Editing an antibody against a Sphingomonas DUF3060 protein

The target was a DUF3060 domain-containing protein from Sphingomonas, possibly a single domain of it: MRDVRKLTLMILAPIAAGWAIPAQAQTEFSGAGETSEIHCDGGSVQVEGADNTLVIHGPCKSLSVAGASNRITIALDAQSAIRVEGADNEIRWSAPGKARPKLSVTGAGNRVSRQP

The starting binder was an antibody Fv: VH: QVQLQHSGGGLEQPGGSLRISCAASGFTVSDYAMSWVRQAPGKGLQWVSTINSNGDRIHYADSVRGRFTVSRDTSKNMVYLQMNSLRVEDTALYYCVKEQGRDRFWGQGTLVTVSS VL: DIQMTQSPATLSVSPGETVTLSCRASQSVSRNLAWYRHKAGQAPMILVSGASTRASGAPARFSGSGYGTEFTLTITSLQSEDFAVYYCLQYFSSLDTFGQGTKVEVK

Here is the predicted structure of the unmutated complex.
Amino acid sequence: MRDVRKLTLMILAPIAAGWAIPAQAQTEFSGAGETSEIHCDGGSVQVEGADNTLVIHGPCKSLSVAGASNRITIALDAQSAIRVEGADNEIRWSAPGKARPKLSVTGAGNRVSRQP
Amino acid sequence: QVQLQHSGGGLEQPGGSLRISCAASGFTVSDYAMSWVRQAPGKGLQWVSTINSNGDRIHYADSVRGRFTVSRDTSKNMVYLQMNSLRVEDTALYYCVKEQGRDRFWGQGTLVTVSS
Amino acid sequence: DIQMTQSPATLSVSPGETVTLSCRASQSVSRNLAWYRHKAGQAPMILVSGASTRASGAPARFSGSGYGTEFTLTITSLQSEDFAVYYCLQYFSSLDTFGQGTKVEVK
């Protein structure tokens, strides 16, 4: 896994002696023509750049893509979202049962479809 | 300990051909997108070509499309730029660039001069 | 192709001044924008990526901002090594594109 940064967000729990709220993992990927496998471990993934080929192992809460011509396969949580800014991106997603992600897709030629 | 060693620059006549090379150490060229960027005398930086890590997506600037070919020899960890039908306008310092996420790692460059 | 237009073409300024450089994209590049400083005889040095994230090793006097089509690089208190050419680079599309450069020179 090259050039992947995992950000851990911490949320402070009210009223707990010495306890911290578990942080949601957020994985940031930035690449130019790279191929990678990512594990989101229940968190979210942010992708930027162009011509990347990614397999994202889930379950993932969200995917955000900013760029062009990325090919992404992602396994989503039952309640999930996909955001795309760009052109010619191809995103193939899976989710439990009949669940579908909320979609926000901006730009031309983007394809977001369920994996068979 | 990324190093990019250039070779093959020199003087050519218009209409001639030249192959320039980039020997990589500290990483495997097939793990990253590799680019050629040039700077003509007194001019700014111009992206020339990119080959992605898989080698299946190759992009060229319009000014060189059909005349230049980027390629790799992964057994020797080398990147090449074959320059055909050279023009005076191709005179520049040519850089080999490793692309890793938001980072770009540059070699020293090799000078190509095209003149009668 | 995404065209990147920098302004001004040249700045003549004194050490210690604060300057702002501009970069405009012909279409949205989201935050996928980097700034480089290029001094003669050296490889270009990345200063900012992601529009506003200062690169590791870049001096704190450099800061970037912008989203979409309009971006700026601010250099506070110019140092002697800052007299150089500055480029923006979009990495949003499959065809990376540099701006034409802004030359910052001593007055």

The site lay across target strands and loops, mixing small residues such as Ala32, Gly33, Ala66 and Gly67 with the acidic Glu34, Glu48, Asp51 and Glu85. Numbering is sequential along each chain and follows no antibody scheme. All structures and binding outcomes were computed, and only experiments could confirm them.

Step 1 combined heavy-chain Y32E and R57W with light-chain S94M. The tyrosine had no steady contact. The arginine formed a salt bridge with target Asp51 and hydrogen-bonded to the backbone of target Ser69, while the light-chain serine hydrogen-bonded to both residues. With these edits, engagement was predicted to be greatly impaired. No reliable pose emerged. Losing those polar bonds may have mattered, but no single edit could be blamed.

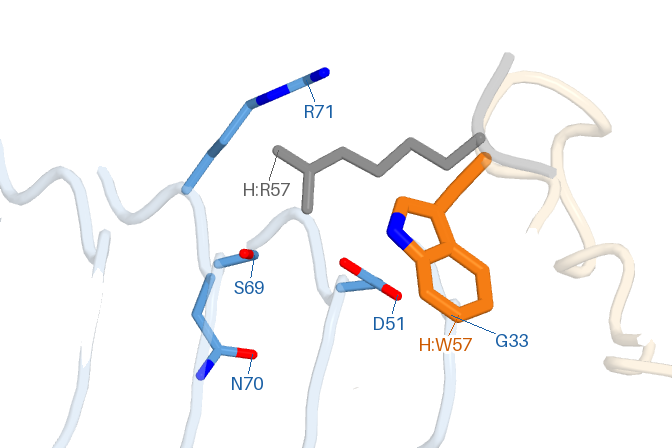
Heavy-chain R57W is overlaid on the earlier pose near target Asp51, Ser69 and Arg71, with the old side chain gray, the new one orange and the target blue. These views use one predicted model apiece and draw its polar contacts as dashes; the description keeps to bonds found in a majority of the models.

Step 2 joined heavy-chain N52R and D56F with light-chain N32S. The original residues, respectively, touched target Gly33, paired with target Arg71 and hydrogen-bonded to the backbone of target Ala66. Introduced into the current lead, the edits produced a large loss in modelled binding. The pose was uncertain, and their effects could not be separated.

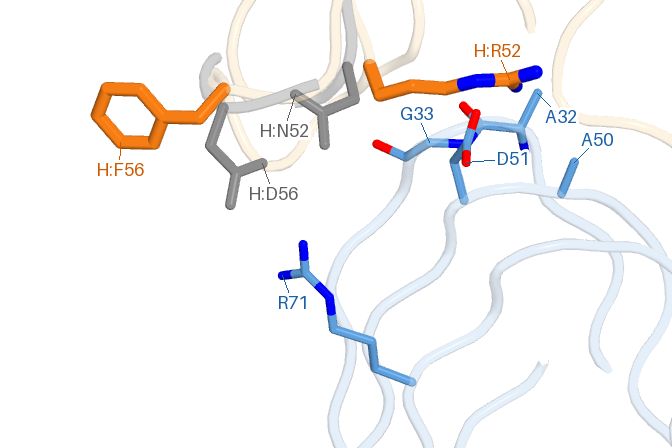
Heavy-chain N52R and D56F are overlaid on the earlier pose near target Gly33, Asp51 and Arg71.

Step 3 made light-chain N32E alone, replacing the asparagine bonded to target Ala66. Its predicted binding was judged far worse than the current lead's. No dependable pose resulted, though repulsion from nearby target Glu48 was a plausible cause.

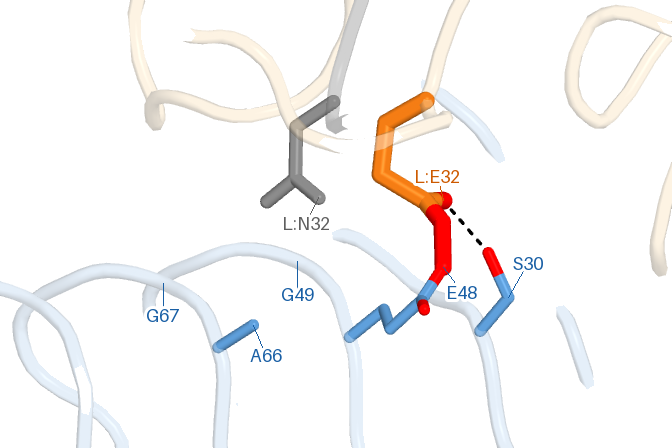
Light-chain N32E is shown with target Glu48 and Ala66.

Step 4, light-chain S94Y, replaced the serine bonded to target Asp51 and Ser69. Computed binding was weaker than that of the current lead. The variant could not be placed reliably; perhaps the ring carried its hydroxyl too far out to replace serine's.

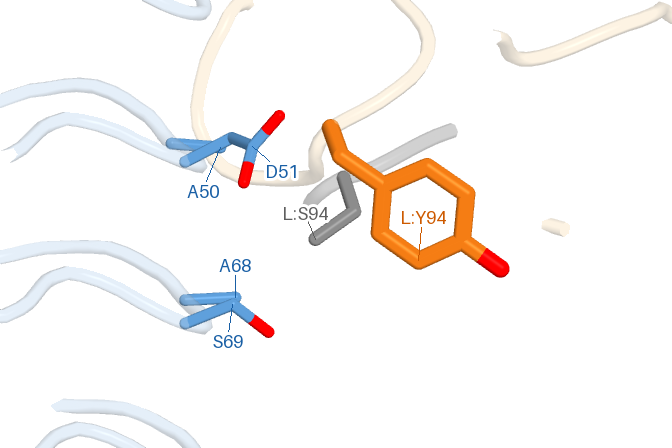
Light-chain S94Y is shown with target Asp51 and Ser69.

Step 5, heavy-chain G101Y, changed a glycine whose backbone hydrogen-bonded to target Glu34. Engagement was expected to suffer badly. The new contacts were unresolved, but this loop may have needed glycine's small size or backbone freedom.

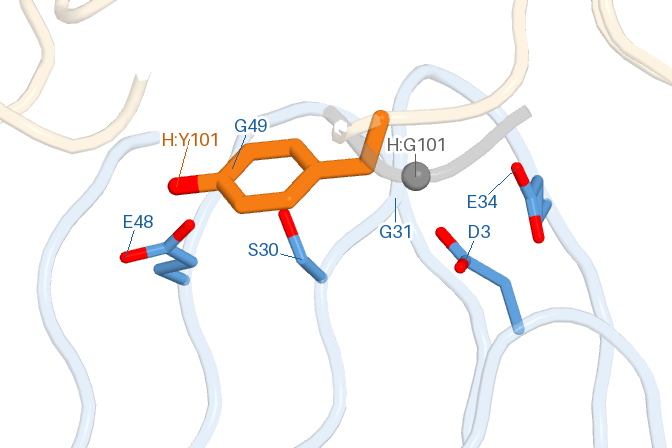
Heavy-chain G101Y is overlaid on the earlier pose near target Ser30, Glu34 and Glu48.

Step 6, heavy-chain R102A, removed an arginine that touched target Ser30, lay near target Arg5 and formed a salt bridge with target Glu48. The edit produced a large predicted loss in binding. No trustworthy pose remained, and the salt bridge had probably outweighed any repulsion between the arginines.

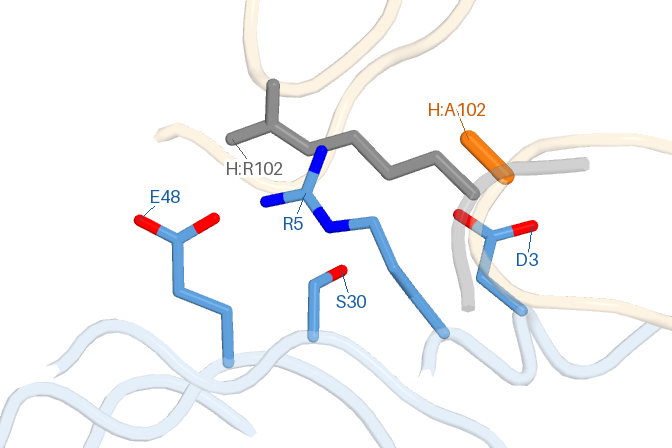
Heavy-chain R102A is shown with target Arg5, Ser30 and Glu48.

Step 7, light-chain N32L, again replaced the asparagine bonded to target Ala66. Modelled binding was judged better, and the variant became the current lead. Leucine rested against target Glu48 and Ala66, while light-chain Tyr91 and Phe92 lost their respective packing against those residues. Nonpolar contact with alanine's methyl and glutamate's carbon stem apparently suited this spot better than the hydrogen bond.

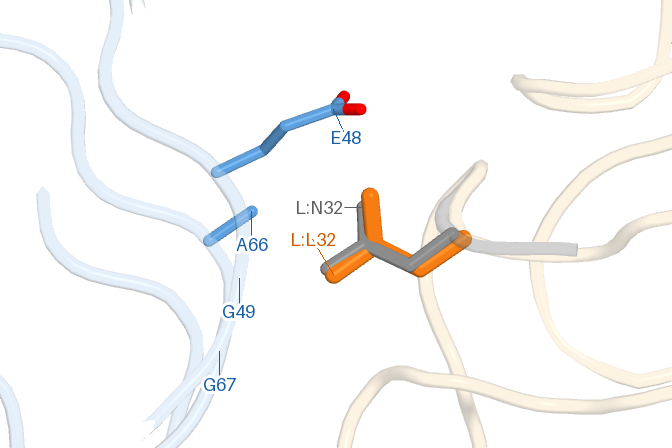
Light-chain N32L is shown with target Glu48, Ala66 and Gly67.

Step 8 paired heavy-chain S53N with light-chain F92Q. The serine hydrogen-bonded to target Gly33. The phenylalanine covered target Gly67, Glu85 and Gly86 and shared a backbone hydrogen bond with target Ala68. Predicted binding was much weaker than the current lead's. There was no reliable pose; losing the ring was a possible cause, but neither edit was isolated.

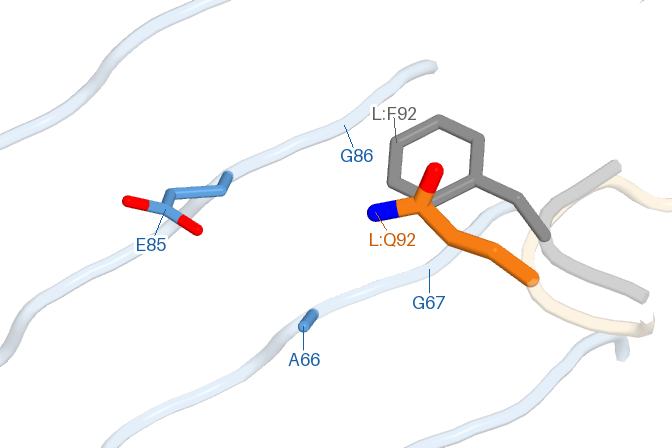
Light-chain F92Q is shown with target Gly67, Glu85 and Gly86.

Step 9 combined heavy-chain S53G and E99L, at the serine bonded to target Gly33 and a glutamate touching target Ala32. Engagement was predicted to be enhanced, and both edits joined the current lead. Glycine kept the backbone bond while giving up the side-chain one, and leucine still touched target Ala32. A hydrocarbon may have suited that alanine better than an acid did, though either edit could have supplied the gain.

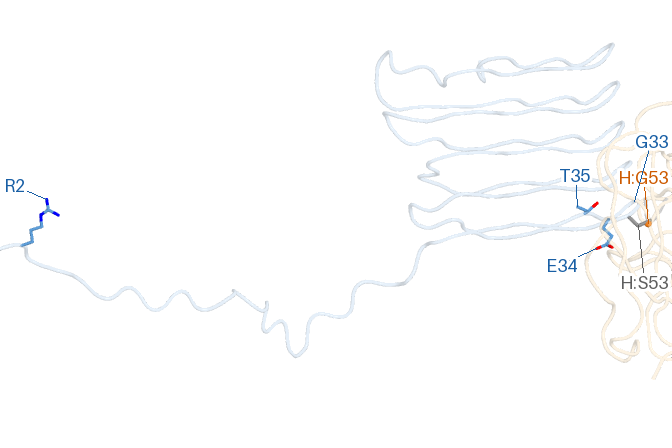
Heavy-chain S53G is shown with target Gly33, Glu34 and Thr35.

Step 10, light-chain F92L, replaced the ring then lying on target Gly67 and Gly86. It produced a steep loss in computed binding. Leucine kept the contact with target Gly67 and the backbone bond to target Ala68 but missed target Gly86. Glycines leave the backbone exposed, and a flat ring probably covered that surface better than a branched chain.

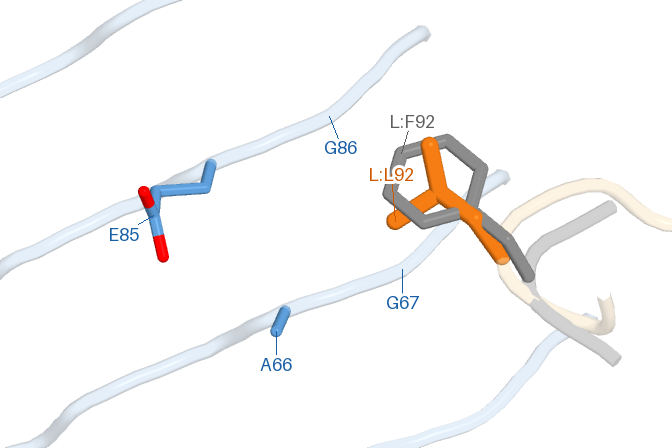
Light-chain F92L is shown with target Gly67 and Gly86.

Step 11, heavy-chain G101L, revisited the glycine bonded to target Glu34. Against the current lead, predicted binding was judged far worse. The pose was unsettled, but as with tyrosine, the result suggested little tolerance for bulk.

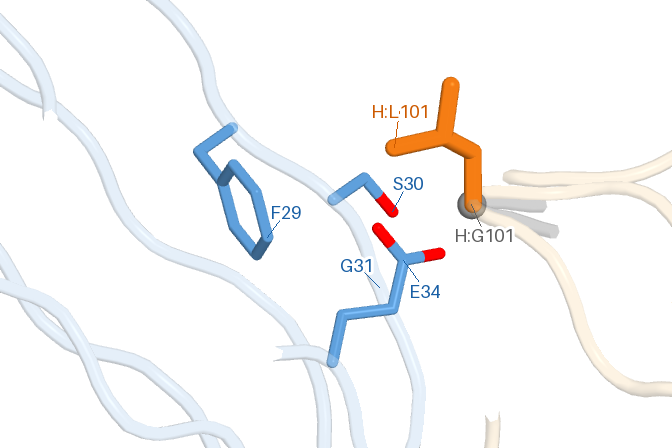
Heavy-chain G101L is shown with target Ser30, Gly31 and Glu34.

Step 12 combined heavy-chain G101Y with light-chain S94L, at residues then hydrogen-bonded to target Glu34 and Asp51, respectively. Modelled binding was much weaker than the current lead's. Tyrosine touched target Asp3, Arg5 and Ser30 and bonded to target Glu28, while leucine met target Ala32, Ala50 and Asp51. Both original hydrogen bonds vanished, and the added contacts apparently did not compensate.

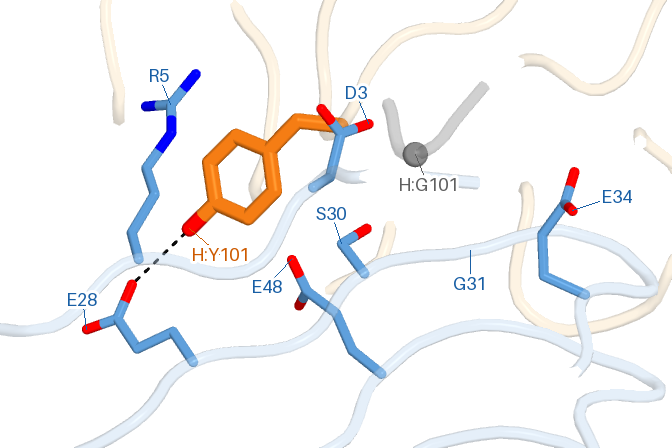
Heavy-chain G101Y is shown with target Asp3, Arg5, Glu28, Ser30 and Glu34.

Step 13 made heavy-chain D31G and Y32R, where neither residue steadily touched the target. Engagement was expected to be severely impaired. Arginine nevertheless formed salt bridges with target Asp3 and Glu34, and glycine made no lasting contact. The contacts did not explain the loss.

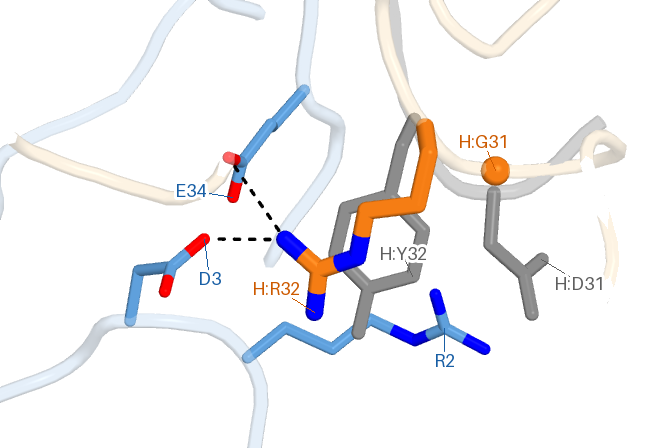
Heavy-chain D31G and Y32R are shown with target Arg2, Asp3 and Glu34.

Step 14 combined heavy-chain V29F, G53N and N54S. The valine had no steady contact, the glycine shared a backbone bond with target Gly33, and the asparagine hydrogen-bonded to target Thr35. The edits produced a predicted gain in binding, and all entered the current lead. Heavy-chain Asn53 kept the backbone bond, nestled against target Gly33 and Glu34, and took over the bond to target Thr35. Heavy-chain Tyr32 gained contact with target Glu34, while heavy-chain Phe29 and Ser54 had no steady partners. A closer fit may have helped, though no edit could be credited alone. This also cast more suspicion on light-chain F92Q in step 8.

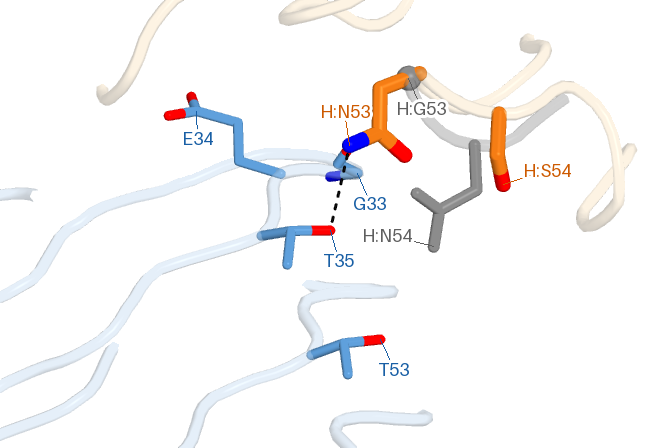
Heavy-chain G53N and N54S are shown with target Gly33, Glu34 and Thr35.

Step 15, light-chain T53S, trimmed a threonine with no steady target contact. Computed binding was judged about equivalent, and the current lead was retained. Serine also stayed clear of the target, which probably explained why the methyl mattered so little.

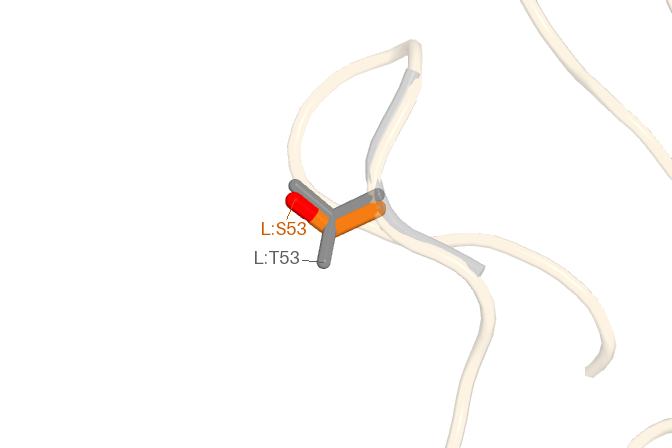
Light-chain T53S is shown with no target residue close enough to draw.

Step 16, heavy-chain R102L, replaced the arginine paired with target Glu48. Predicted binding was far weaker than the current lead's. Leucine only grazed target Ser30 and Glu48, and packing was lost between heavy-chain Tyr32 and target Glu34 and between light-chain Tyr67 and target Glu85. Together with the alanine result, this suggested a need for arginine's charge and reach.

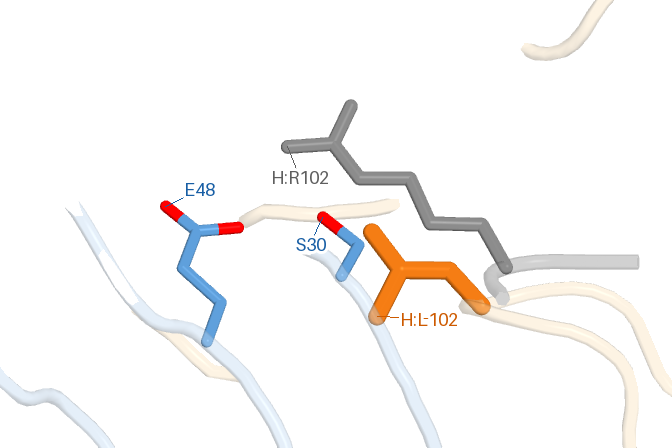
Heavy-chain R102L is shown with target Ser30 and Glu48.

The best design came from step 14 and was predicted to bind far better than the start. It carried light-chain N32L and heavy-chain V29F, S53N, N54S and E99L: VH: QVQLQHSGGGLEQPGGSLRISCAASGFTFSDYAMSWVRQAPGKGLQWVSTINNSGDRIHYADSVRGRFTVSRDTSKNMVYLQMNSLRVEDTALYYCVKLQGRDRFWGQGTLVTVSS VL: DIQMTQSPATLSVSPGETVTLSCRASQSVSRLLAWYRHKAGQAPMILVSGASTRASGAPARFSGSGYGTEFTLTITSLQSEDFAVYYCLQYFSSLDTFGQGTKVEVK

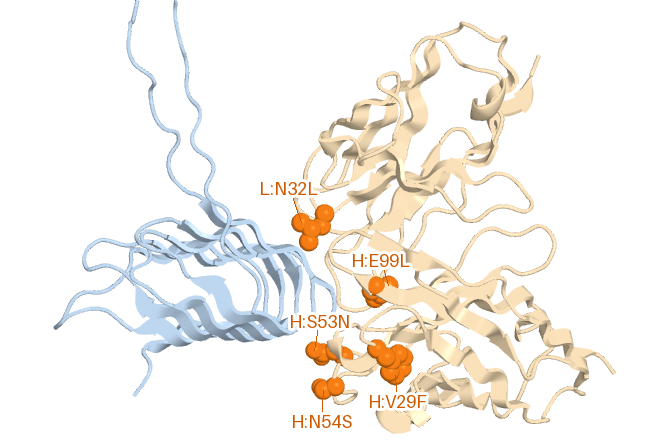
The final complex is shown with the target pale blue, the binder pale orange and the changed side chains as orange spheres.

Overall, the predictions favored nonpolar side chains over the target's small residues: light-chain Leu32 on target Ala66, aromatic light-chain Phe92 across target Gly67 and Gly86 and, less certainly, heavy-chain Leu99 on target Ala32. They favored keeping polar partners for the acids, with heavy-chain Arg102 and light-chain Arg31 at target Glu48, and heavy-chain Arg57, heavy-chain His59 and a small light-chain Ser94 at target Asp51, though not all were tested singly. Along target Gly33 to Thr35, they favored heavy-chain Gly101 and, with its accompanying edits, heavy-chain Asn53. They argued against an acid at light-chain position 32, bulk at heavy-chain 101 or light-chain 94, and losing the ring at light-chain 92 or the charge at heavy-chain 102.